Researcher: Which surface of the Trichoderma cell wall protein PhiA does this nanobody cover?

Modeller: Mostly loops, several rich in glycine, with some neighbouring strand residues. The structures are computed, and each effect rests on a model's score for the interface, not on measurement.

Researcher: The target is MKFQIISAVSLLLSSVTAAPPPALRTFDVMALHSASPIHFAQMSAARSGLFLNLPQQNATCKGESSGHATFYIANEELVLYSCEGEKQKVFVDRSGMGQGIVGYITGSQSLPRYGESKGWRVDKDKNLFFKDAGLIACPHSIDGSWRIWLGLGFTAPGGNKDCLGMSARTLDNKTPISCHYT

The starting nanobody, numbered sequentially with no antibody scheme, is QVQLVESGGGLVQAGGSLRLSCAASGADFSDFLMTWFRQAPGKEREFVAAVRLSVGTTTYLPSVKGRFTISRDNAKNTVYLQMSSLKPEDTAVYYCGGPFVDEYGTPLGKEYWGQGTQVTVSS

Folding the sequences together gives this model.
Amino acid sequence: MKFQIISAVSLLLSSVTAAPPPALRTFDVMALHSASPIHFAQMSAARSGLFLNLPQQNATCKGESSGHATFYIANEELVLYSCEGEKQKVFVDRSGMGQGIVGYITGSQSLPRYGESKGWRVDKDKNLFFKDAGLIACPHSIDGSWRIWLGLGFTAPGGNKDCLGMSARTLDNKTPISCHYT
Amino acid sequence: QVQLVESGGGLVQAGGSLRLSCAASGADFSDFLMTWFRQAPGKEREFVAAVRLSVGTTTYLPSVKGRFTISRDNAKNTVYLQMSSLKPEDTAVYYCGGPFVDEYGTPLGKEYWGQGTQVTVSS
């Protein structure tokens, strides 16, 4: 099942458009950091956070879960793929209070006071960024996983030591599974 | 009710030192990310340093690293900012504050702030 909002009715309701809306690209994210425990780890989502090497991703899915999260970008916002249910939108908090925390909100939840949801992009090498910042992973999180943070130069974001930089390589997923992450 | 009270600000010559204090009361602060911010006139509030009170891990703004030291006294619910080698550009109102955090350092909603203490560094 693919998430698409395109229909003949939607195209006819657009003001003045000669072309259909572009198809949304859905992708998984793989961490690249050679000679580290996170190399080739695929990103998962749980408890309003993004993780690498999380043993169990308590998601409710239409089908057998892969254990990994699938995303798309629309209007510079990174969204967890789901065909049904409330939208789950990724945010960052680049303030000194948030120190680069990456999380997601569900449905009508408000962003944190300094949260930002617009600025996500994929570069020519298929790597995921928020504006000019890459991602880092911090160890010793839930069940021994690594939590994703935005790399802003904080030495111990959230008090977490030994974080590693990474390339966040996006991998096309043409058969995404619809999930709701909890 | 959570209260945060800054003290220790004042006038100091460039190259001098000051020690700021932040006294916290009205809650259990073991899960608090105690943060110092500063705001100069006409500028946005800028992060300076933080300490996670449960574990003592510290983080600093790069331009103050090596000059400022954040420390805690959990028995007194007090956090200190030792400022040395002060420069005129360090002139600002200094605020302590922060959010509560979970065991993984994730901010939990509401932020708390003190009223601030003025630091003025003359050349």

What does p.Gly105Asp do in CDR3?

Modeller: It is predicted to bind far more weakly than the starting design, which remains the template, our best so far. Gly105 grazes the target's Trp149 and Gly158, and the mutant has no reliable pose. There may be no room for a side chain.

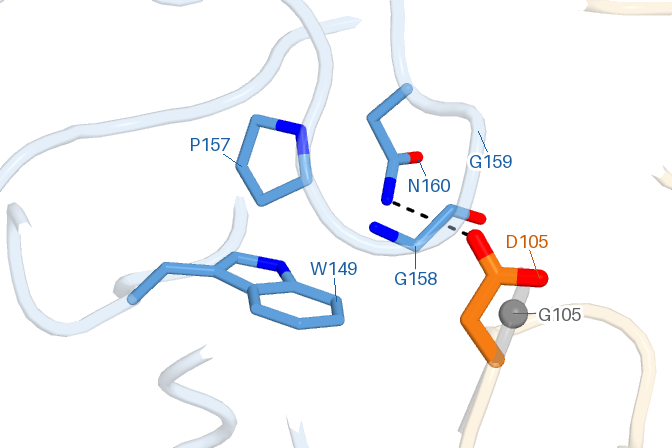
The p.Gly105Asp site near the target's Trp149 and Gly158, with the old side chain gray, the new one orange and target residues blue. Throughout, dashed lines are the polar contacts of just the one model drawn; the text goes by what most predictions agree on, which may be fewer bonds.

Researcher: And p.Pro107Met, in the same loop?

Modeller: Predicted affinity is much lower. Pro107 rests against the target's Ile101, while the methionine mutant cannot be placed with confidence. Proline's ring may hold the loop in a shape that flexible methionine does not.

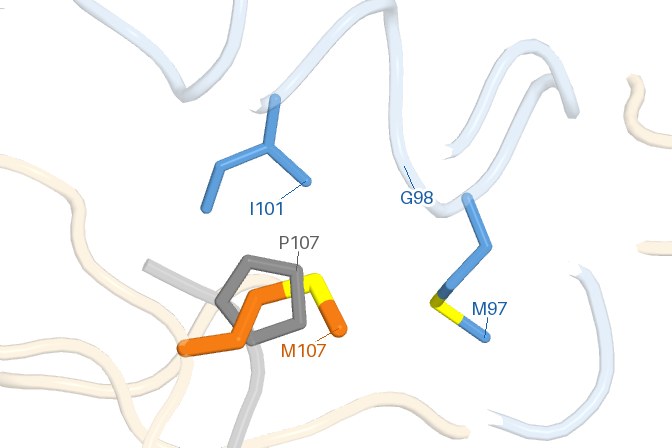
The p.Pro107Met site with the target's Met97, Gly98 and Ile101.

Researcher: What about p.Gly98Thr, earlier in CDR3?

Modeller: It is far inferior by the score. The binder's Gly98 only brushes the target's Met97, yet threonine leaves the pose uncertain. A branched side chain could crowd the site or strain the backbone.

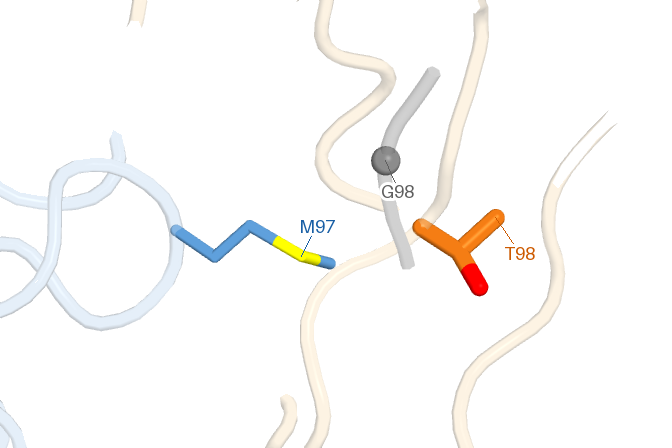
The p.Gly98Thr site beside the target's Met97.

Researcher: How does p.Arg52Ser/p.Gly98Phe fare?

Modeller: Predicted binding is much weaker, with no dependable pose. In the template, Arg52 of CDR2 hydrogen-bonds to the backbone of the target's Gly158 and lies against Gly159. Serine lacks that reach, and phenylalanine adds bulk near the target's Met97. Either could be responsible.

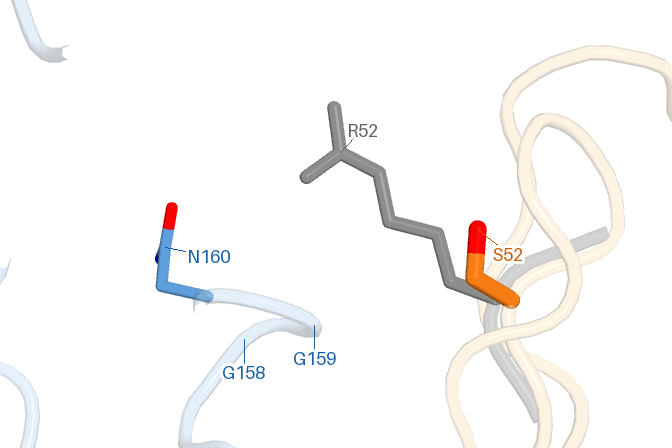
The p.Arg52Ser mutation, laid onto the template's pose, with the target's Gly158, Gly159 and Asn160.

Researcher: What happens with p.Thr106Val in CDR3?

Modeller: Predicted affinity is much higher, and this becomes the template. Thr106 touches the target's Ile101 and hydrogen-bonds to Arg147. Valine, similar in shape but lacking the hydroxyl, gives up the bond and packs against both. The spot seems to favor a nonpolar group, perhaps because burying a hydroxyl costs more than the bond repays.

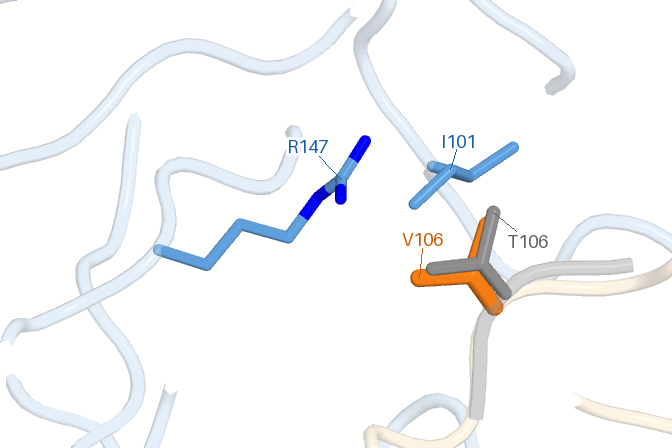
The p.Thr106Val site with the target's Ile101 and Arg147.

Researcher: And p.Thr58Phe in CDR2?

Modeller: The mutant is inferior by the score, so the template stays. Thr58 skims the target's Thr155 and Ala156. Phe58 gains a backbone hydrogen bond to Thr155, but its ring finds no packing partner. These contacts do not explain the decline.

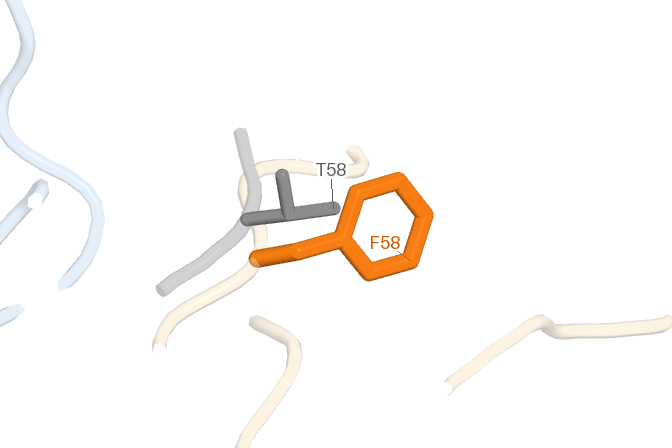
The p.Thr58Phe site, with no target residue close enough to draw.

Researcher: What does p.Pro99Arg do in CDR3?

Modeller: It is predicted to bind more tightly and is carried forward. Arginine keeps proline's contact with the target's Met97 and adds a salt bridge to Asp93. The binder's Glu111 loses its salt bridge to the target's Arg113, but the exchange appears worthwhile.

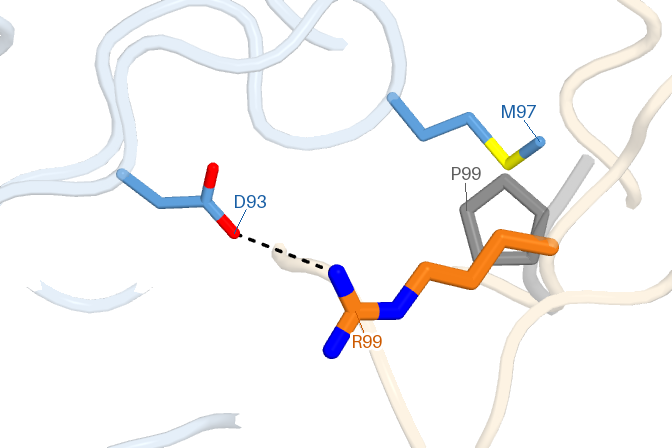
The p.Pro99Arg site with the target's Asp93 and Met97.

Researcher: How about p.Gly97Ser/p.Gly105Ser, both in CDR3?

Modeller: This pair is far inferior by the score. The binder's residue 97 grazes the target's Met97 either way. Ser105 trades glycine's light contacts for hydrogen bonds to the target's Asn160. The binder's Leu33 picks up the target's Gly158, and its Tyr104 leaves the target's Ser141 for Arg47. Meanwhile the binder's Arg52 loses its hydrogen bond and Arg99 its salt bridge. The interface seems to shift, though neither serine can be singled out.

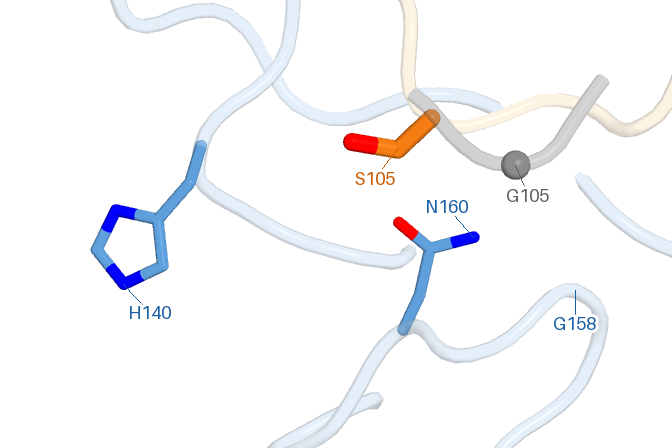
The p.Gly105Ser mutation with the target's His140, Gly158 and Asn160.

Researcher: And p.Asp28Thr in CDR1?

Modeller: Predicted affinity is essentially unchanged, and the template stays. Neither residue makes lasting contact with the target, which probably explains why removing the charge matters little.

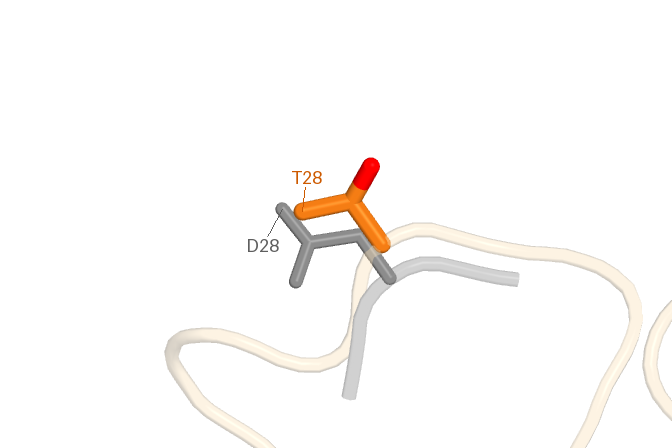
The p.Asp28Thr site, with no target residue near enough to show.

Researcher: What about p.Arg52Leu?

Modeller: The prediction is weaker binding. Leucine cannot make arginine's hydrogen bond to the target's Gly158, and here it only brushes Gly158 and Gly159. The looser contact may account for the drop.

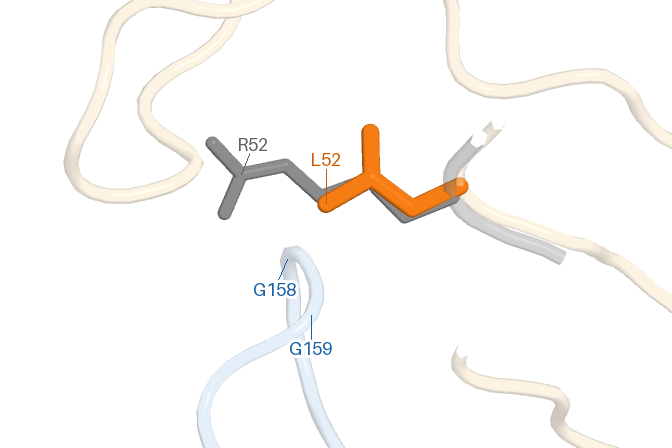
The p.Arg52Leu site with the target's Gly158 and Gly159.

Researcher: And p.Arg52Ser alone?

Modeller: Predicted affinity is much lower. Serine keeps no steady hold on the target, suggesting it is too short to reach Gly158 and Gly159. The binder's Arg99 also loses its salt bridge, while Glu111 regains the one to the target's Arg113.

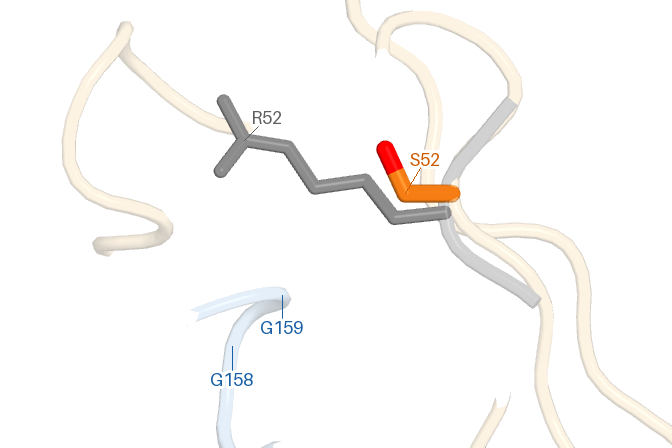
The p.Arg52Ser site with the target's Gly158 and Gly159.

Researcher: What does p.Thr59Ser do in CDR2?

Modeller: It is about level by the score and is not kept. Threonine packs against the target's Phe154, whereas serine lightly touches Gln99, Phe154, Thr155 and Ala156. The extra methyl group appears to contribute little.

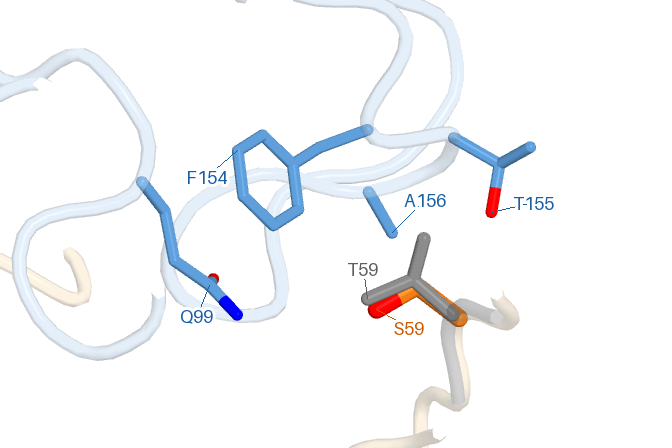
The p.Thr59Ser site with the target's Gln99, Phe154, Thr155 and Ala156.

Researcher: How does p.Leu33Tyr/p.Thr57Ile, in CDR1 and CDR2, compare?

Modeller: It is predicted to bind more weakly. Tyr33 retains leucine's contact with the target's Gln99, adds a hydrogen bond to it and reaches Gly158. Ile57, like threonine, lies against the target's Gly159 and Lys161. However, the binder's Arg52 hydrogen bond and Arg99 salt bridge both disappear. Those losses may outweigh the gains, but neither mutation can be blamed alone.

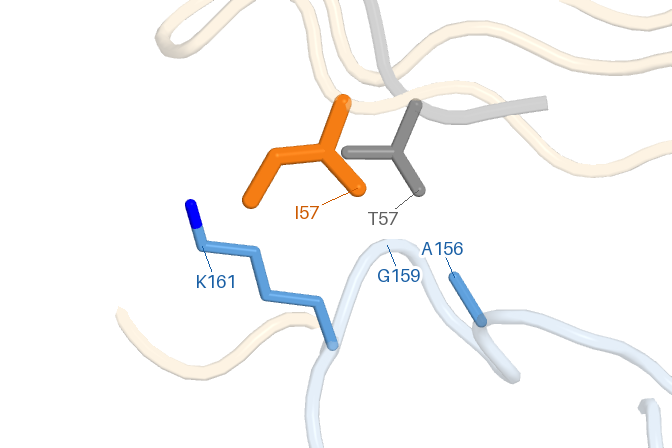
The p.Thr57Ile mutation with the target's Ala156, Gly159 and Lys161.

Researcher: And p.Gly105Ala?

Modeller: By the score it is far inferior. Glycine sits lightly against the target's Trp149, Gly158 and Asn160, whereas alanine grazes Arg47 and Arg147 instead. The binder's Tyr104 loses its backbone hydrogen bond to the target's Asn160, and Pro107 comes off Ile101. Even a methyl seems to displace the loop. With the aspartate and serine mutants, this suggests that the position needs glycine's size or backbone freedom.

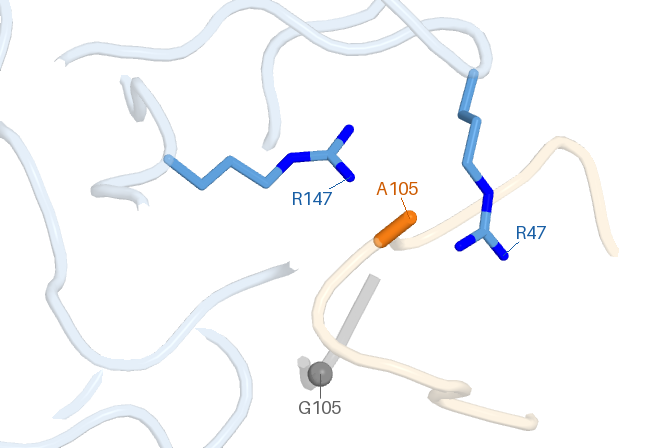
The p.Gly105Ala site, with the old binder laid onto the new pose, near the target's Arg47 and Arg147.

Researcher: What about p.Arg52Leu/p.Val55Thr, both in CDR2?

Modeller: The pair is superior by the score and becomes the template. Leu52 lacks arginine's hydrogen bond but packs against the target's Gly159, and the binder's framework Tyr60 gains a backbone-to-backbone hydrogen bond with the target's Thr155. Since Leu52 alone is inferior, the binder's Thr55 makes the difference in this pairing. Neither valine nor threonine there has steady target contact, so it may act through the loop's shape. Its effect alone is unknown.

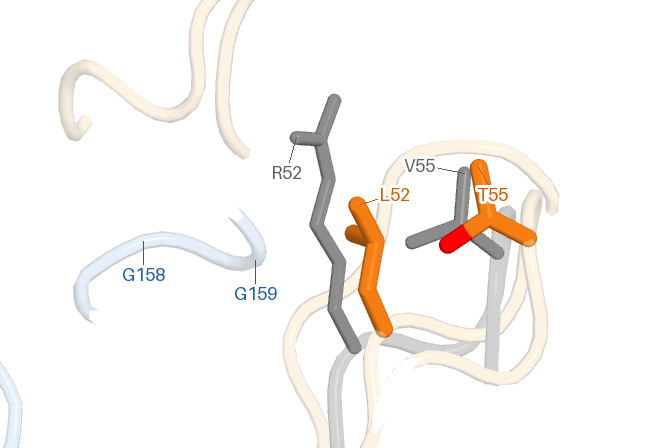
The p.Arg52Leu/p.Val55Thr sites with the target's Gly158 and Gly159.

Researcher: Which design is best overall?

Modeller: The one carrying p.Arg52Leu/p.Val55Thr/p.Pro99Arg/p.Thr106Val, which has a confidently modelled interface and is predicted to bind far more tightly than the start.

Its sequence is QVQLVESGGGLVQAGGSLRLSCAASGADFSDFLMTWFRQAPGKEREFVAAVLLSTGTTTYLPSVKGRFTISRDNAKNTVYLQMSSLKPEDTAVYYCGGRFVDEYGVPLGKEYWGQGTQVTVSS

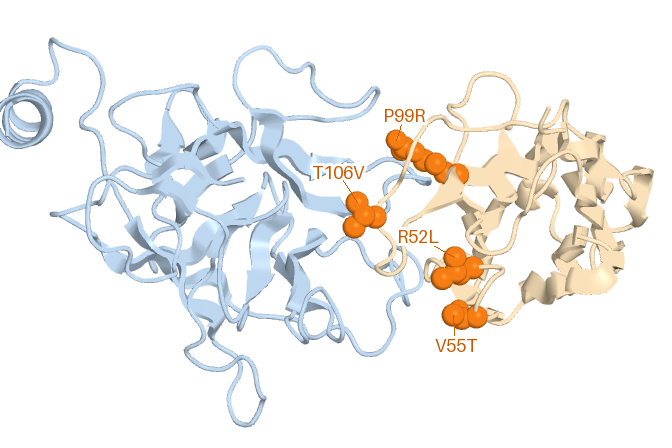
The whole final complex, with the target pale blue, the binder pale orange and side chains that differ from the start as orange spheres.

Researcher: So what does this target want from a binder?

Modeller: The predictions favor largely nonpolar packing, supported by backbone hydrogen bonds. The framework's Phe37, Phe47, Leu61 and Trp113 together cover the target's Gly96, Met97, Gly153 and Phe154. The binder's Thr57 lies on the target's Gly159 and Lys161, while Thr59 and Tyr60 bond to Ala156 and Thr155. In CDR3, Tyr104 meets the target's Ser141, Ile142 and Asn160, and Glu111 meets Met97 and Tyr114.

They favor valine at binder position 106 and proline at 107, both against the target's Ile101. Arginine is preferred to proline at binder position 99, although its salt bridge to the target's Asp93 is not among the final design's main contacts. Position 52 does best reaching the target's Gly159, as arginine or as leucine paired with Thr55.

They disfavor serine at binder position 52, phenylalanine at 58, and every replacement tried for the binder's Gly98 and Gly105. An extra hydrogen bond is no guarantee of higher predicted affinity, especially when neighbouring contacts are lost.